# Changing a minibinder against the toxin HicA

The target was the toxin HicA from Candidatus Buchananbacteria.

Target sequence: MGHYANVKSKKFIRFLKALANKNPDLELSGGGRHPYKLACIHNGESIPIPSGHAEINKHIVKDIKDYLVEWGICSEEYFDNSV

Starting minibinder: QEQQRQEQIAEELLQLYPPEIFAKPLSRRQWREMLEYARRRGASPEEFLAIIRIAKAKAAALL

All structures and binding effects here are computed predictions, not experimental findings.

1. The first variant made the change Ser27→Lys in a binder loop. The starting design, the first incumbent, could not be placed reliably on HicA, so Ser27 had no assignable contacts. The result was a predicted regression. The variant had no reliable position either, leaving the cause unclear.

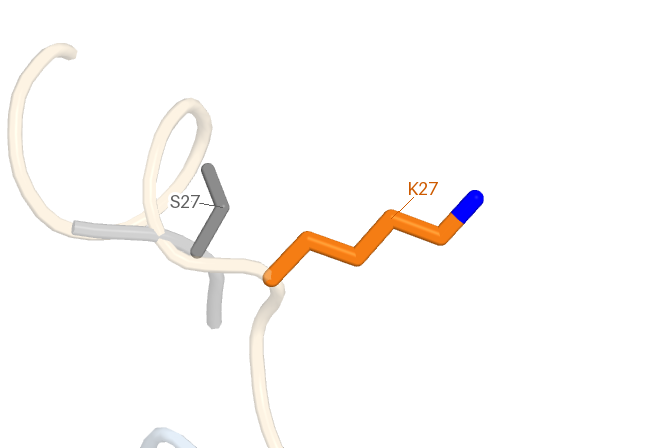
Ser27→Lys, with the old side chain gray and the new one orange; target residues, blue in other close-ups, are too distant to draw. Each close-up shows one of several predicted models, with close polar atoms joined by dashes; only those that persist from model to model count as bonds in the text.

2. Leu26→Tyr/Leu35→Phe/Pro45→Phe/Glu46→Ile altered the binder's loop and its third and fourth helices, at positions with no known partners. This binder was predicted to bind more weakly than the incumbent. The added aromatic and hydrophobic bulk produced no convincing complex.

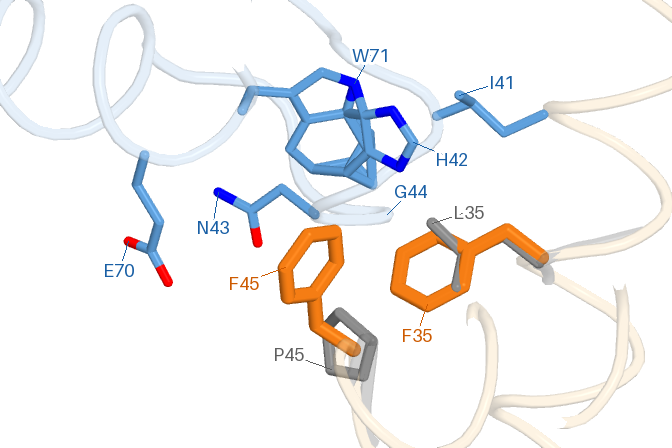
Pro45→Phe/Leu35→Phe, with the old binder laid onto the new pose, near target His42, Asn43, Glu70 and Trp71.

3. Pro45→Leu/Glu46→Asp changed the start of the binder's fourth helix, where contacts were likewise undefined. Against the incumbent, it likely lost on predicted binding. Its placement was too uncertain to suggest why.

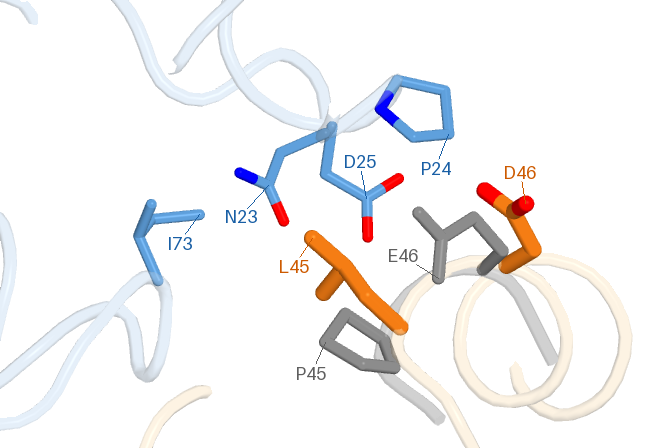
Pro45→Leu/Glu46→Asp, with the old binder laid onto the new pose, near target Asn23, Pro24, Asp25 and Ile73.

4. Leu49→Ile moved a side-chain branch closer to the backbone of the binder's fourth helix, replacing a leucine with no established partner. It was modelled as a step back from the incumbent. Isoleucine suits helices less well than leucine, which may have mattered, but no dependable interface emerged.

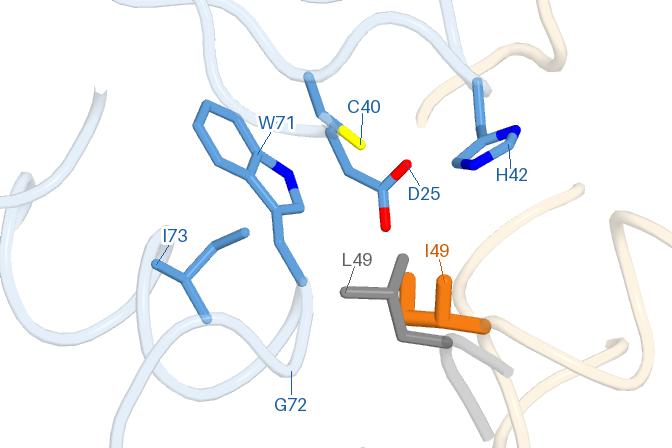
Leu49→Ile with target Asp25, Cys40, His42, Trp71, Gly72 and Ile73.

5. Arg53→Lys exchanged one positive residue for another in the same helix, where the arginine had no defined contacts. This binder was predicted to bind more strongly and became the incumbent. It took up a definite position, with Lys53 forming a salt bridge to target Asp25 and resting against target His42, both in loops. Since the charge was unchanged, shape probably mattered: lysine's small amino tip may fit here better than arginine's broad, flat end.

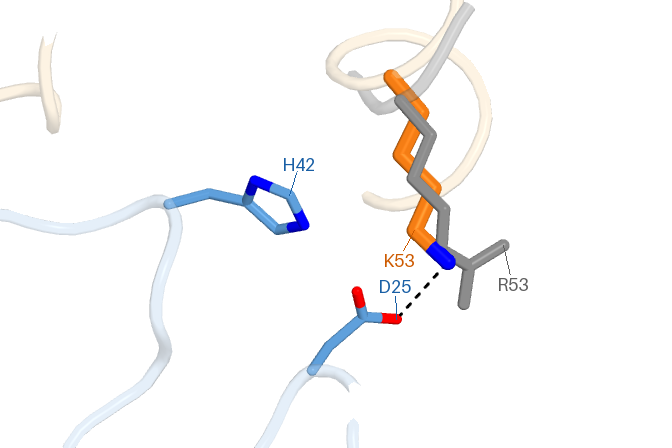
Arg53→Lys with target Asp25 and His42.

6. Leu26→Asn changed a binder loop residue whose backbone hydrogen-bonded to the backbones of target His42 and Gly44. Against the incumbent, it lost heavily on predicted binding, and the complex became uncertain. Asparagine has the same backbone groups, so the hydrophobic side chain may have been holding the loop in shape for those bonds.

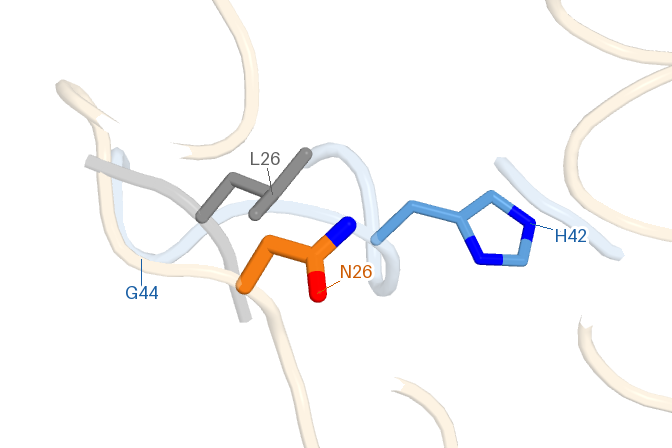
Leu26→Asn with target His42 and Gly44.

7. Next came Pro25→Ala/Leu26→Ile/Arg32→Lys/Pro45→Ala. Binder Pro25 lay against target Asn43, Leu26 made its backbone bonds, Arg32 formed a salt bridge with target Glu70, and Pro45 grazed target Val69, Glu70 and Gly72. The prediction was a regression from the incumbent, with no reliable placement. Removing two prolines may have loosened the backbone, though no single change could be blamed.

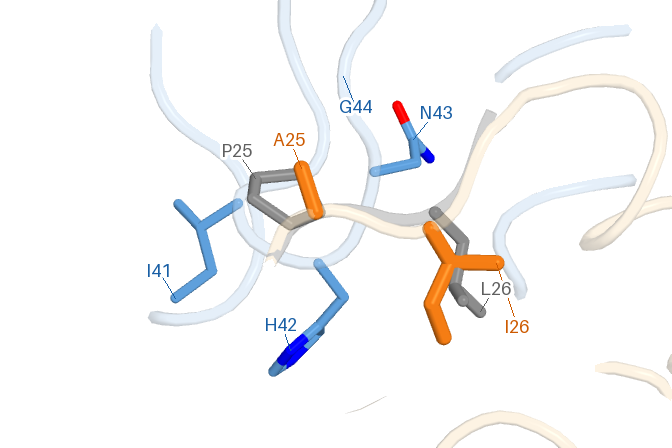
Leu26→Ile/Pro25→Ala with target Ile41, His42, Asn43 and Gly44.

8. Gln15→Arg/Leu26→Ile involved a first-helix binder residue with no lasting target contact and the loop residue bonded to target His42 and Gly44. This binder was expected to bind more strongly than the incumbent, and both changes were kept. Ile26 preserved the backbone bonds, while Arg15 found no steady partner. Isoleucine might have stiffened the loop while keeping it hydrophobic, but the two changes' contributions could not be separated.

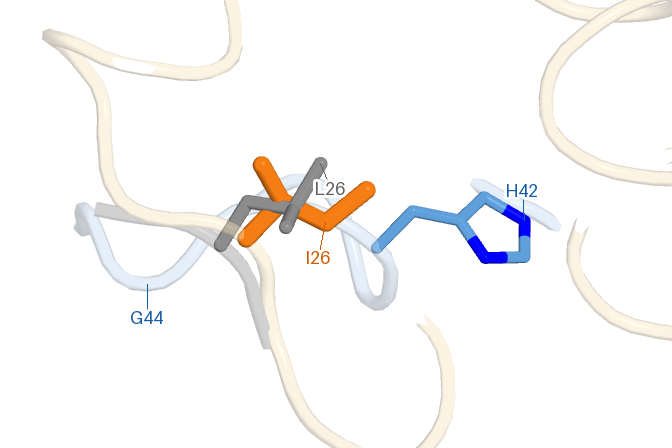
Leu26→Ile with target His42 and Gly44.

9. Glu46→Tyr/Lys53→Arg replaced a binder glutamate resting on target Gly72 and the lysine engaging target Asp25 and His42. Against the incumbent, it fell far behind in predicted binding, and its position on HicA was no longer clear. This fitted the earlier preference for lysine over arginine, although the bulky tyrosine may also have hurt.

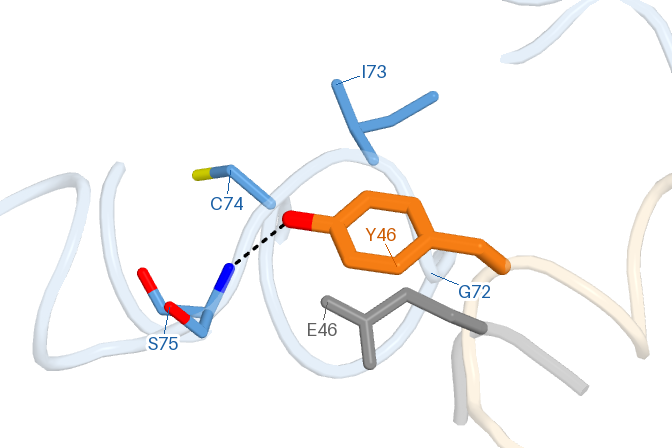
Glu46→Tyr with target Gly72, Ile73, Cys74 and Ser75.

10. In Gln1→Ser/Glu12→Ala/Lys56→Ile, only binder Lys56 had a steady contact, against target His42. The variant was a predicted improvement and became the incumbent. Ile56 still leaned on His42, and Ser1 and Ala12 stayed out of the interface. A compact hydrophobic side chain may suit the histidine ring better than a flexible charged one, but that change was not tested alone.

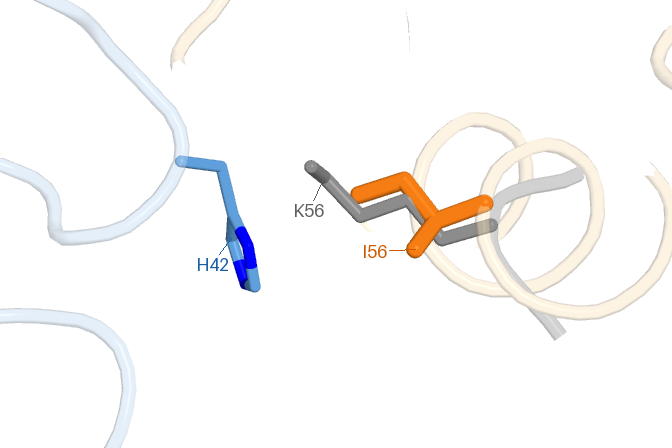
Lys56→Ile with target His42.

11. Pro25→Gln/Ile26→Thr/Arg28→Ser/Pro45→Leu followed. Binder Pro25 and Ile26 met the target's His42–Gly44 loop, and Pro45 made only glancing contact. Binder Arg28 lay against target Glu45 and Tyr67, hydrogen-bonded to Tyr67 and formed a salt bridge with Glu70. This binder was predicted to bind far more weakly than the incumbent and could not be placed with confidence. Serine is uncharged and probably too short to stand in for Arg28, and a more polar residue at 26 may have added to the damage.

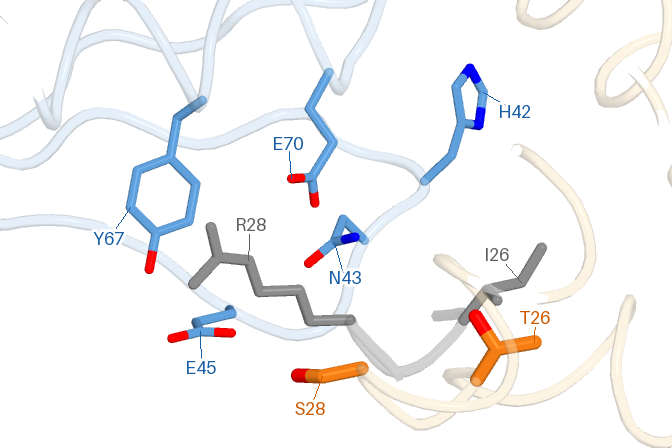
Arg28→Ser/Ile26→Thr, laid onto the earlier design's pose, with target His42, Asn43, Glu45, Tyr67 and Glu70.

12. The next variant carried Ser27→Pro/Leu35→Met/Leu49→Ile/Lys53→Leu. Binder Ser27 and Leu35 brushed target Asn43 and Glu70 respectively, Leu49 sat against target Asp25, and Lys53 engaged Asp25 and His42. Against the incumbent, it lost by a wide margin in modelled binding, leaving no trustworthy complex. Leucine at 53 cannot form the salt bridge to Asp25, a plausible cause among several.

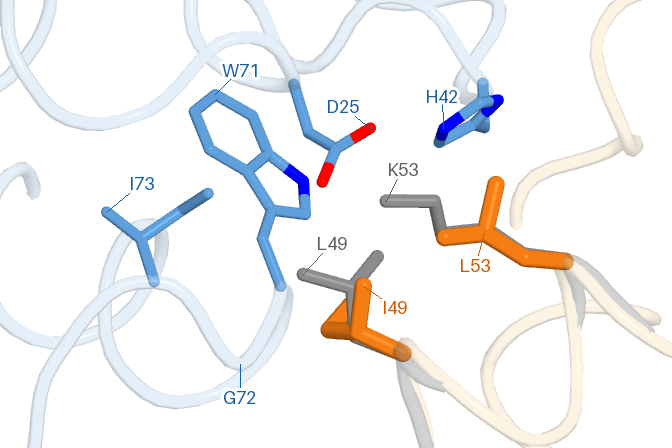
Leu49→Ile/Lys53→Leu, laid onto the earlier design's pose, with target Asp25, His42, Trp71, Gly72 and Ile73.

13. Gln4→Arg/Ile9→Thr/Ile21→Val/Gln30→Arg changed binder residues that had no consistent contact with HicA. It was a computed improvement on the incumbent, and all four changes were carried forward. None of the new residues joined the interface. Elsewhere, binder Pro25 shifted from target Asn43 to Gly44, and Ile26 lost its backbone bond to Gly44. These contacts did not explain the gain, which might reflect added positive charge or altered internal packing.

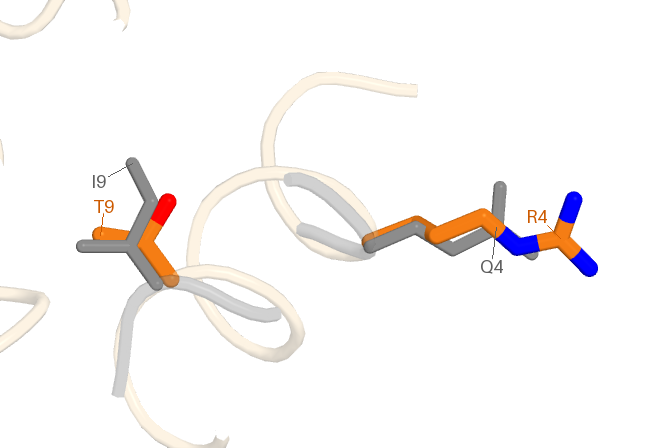
Gln4→Arg/Ile9→Thr, with no target residue near enough to draw.

14. Arg32→Leu/Leu35→Tyr/Pro45→Tyr/Lys53→Thr replaced the binder's Arg32, paired with target Glu70, and Lys53, paired with target Asp25, along with two residues at the fringe of the interface. This binder was expected to bind much more weakly than the incumbent and had no settled position. Losing positive charge opposite both acids probably contributed, and the tyrosines may have crowded the edge.

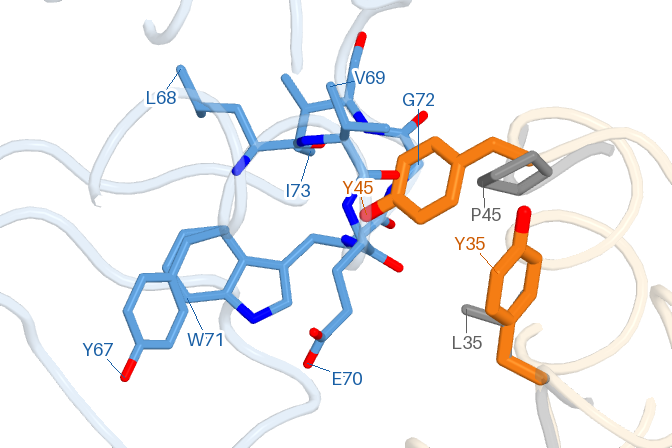
Pro45→Tyr/Leu35→Tyr, laid onto the earlier design's pose, with target Tyr67 through Ile73.

15. Arg28→Trp/Arg32→Phe/Glu46→His replaced both binder arginines paired with target Glu70, plus a glutamate that touched target Gly72 and hydrogen-bonded to the backbone of target Ser75. Against the incumbent, it suffered a large predicted loss, and no dependable interface remained. Aromatic rings supply bulk but no positive charge, so they probably made poor partners for Glu70. His46 may have contributed too.

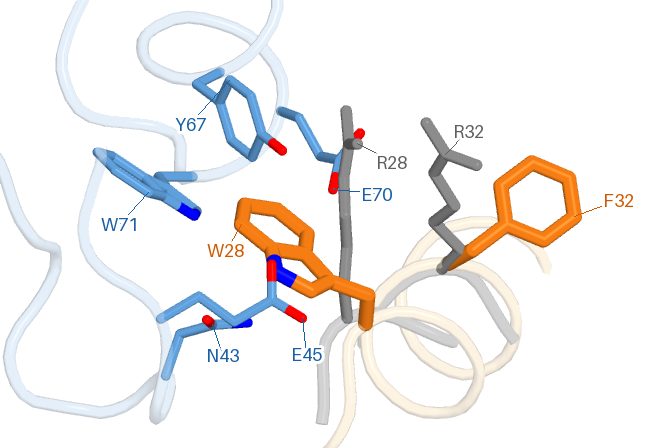
Arg28→Trp/Arg32→Phe, laid onto the earlier design's pose, with target Asn43, Glu45, Tyr67, Glu70 and Trp71.

16. Leu35→Thr changed a residue in the binder's third helix that only skimmed target Glu70. The outcome was a predicted regression from the incumbent. Thr35 made no steady target contact. With so little contact to lose, the cost may have come from within the binder, since threonine is smaller, more polar and less suited to helices.

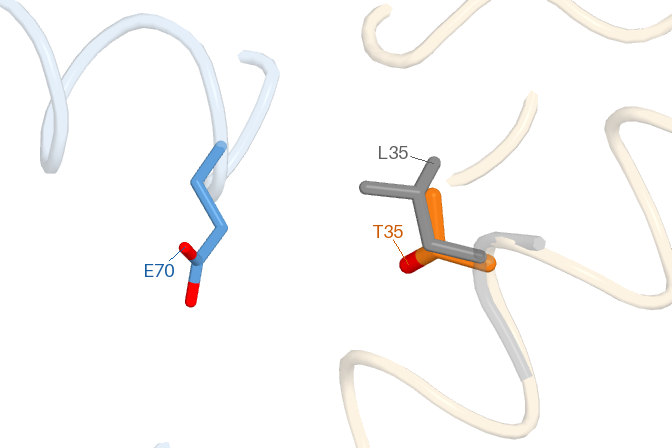
Leu35→Thr with target Glu70.

17. Tyr37→Glu replaced an aromatic residue in the same helix that had no persistent target contact. This binder was predicted to bind more weakly, so the incumbent stayed. Glu37 had no target partner either, and the contacts offered no explanation. The ring may have supported the binder's fold, or the added negative charge may have been unfavorable.

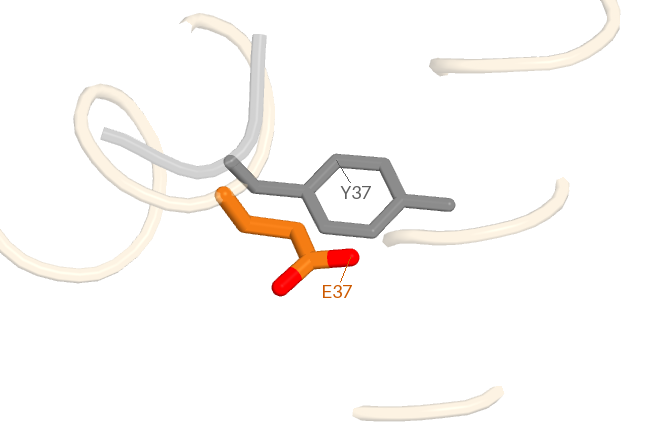
Tyr37→Glu, with no target residue near enough to draw.

The best design overall was variant 13, with a confidently modelled interface and far better predicted binding than the start. It carried Gln1→Ser/Gln4→Arg/Ile9→Thr/Glu12→Ala/Gln15→Arg/Ile21→Val/Leu26→Ile/Gln30→Arg/Arg53→Lys/Lys56→Ile.

Final sequence: SEQRRQEQTAEALLRLYPPEVFAKPISRRRWREMLEYARRRGASPEEFLAIIKIAIAKAAALL

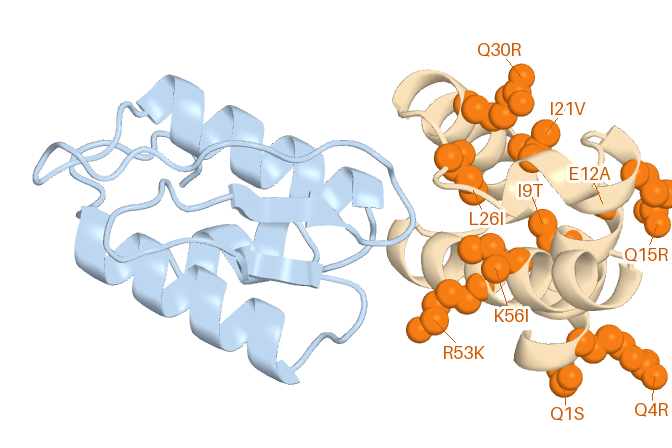
The final complex, with the target pale blue, the binder pale orange and side chains that differ from the start as orange spheres.

The predictions favor a binder that meets HicA's Asp25 and Glu70 with positive side chains. Binder position 53 calls for lysine, which pairs with target Asp25 and lies against His42; choosing it over arginine was the only gain traced to a single change. Arginines at binder positions 28 and 32 serve target Glu70, with Arg28 also reaching Glu45 and Tyr67.

Around target His42, the models favor hydrophobic side chains and backbone pairing. Isoleucine or leucine at binder position 26, beside Pro25, suits the hydrogen bonds to that target loop. In the final model, binder Trp31 and Ile56 both rest on His42, and Trp31, which was never varied, also meets target Trp71 and the backbone of Glu70. Binder Glu46 and Leu49 cover target Gly72 and reach Ser75 and Asp25 respectively.

The predictions argue against a polar residue at binder position 26, replacing Lys53, or removing the arginines facing Glu70, though much of that evidence came from combined changes. They also favor keeping Leu35 over threonine and Tyr37 over glutamate, even though these binder residues have little or no contact with the target.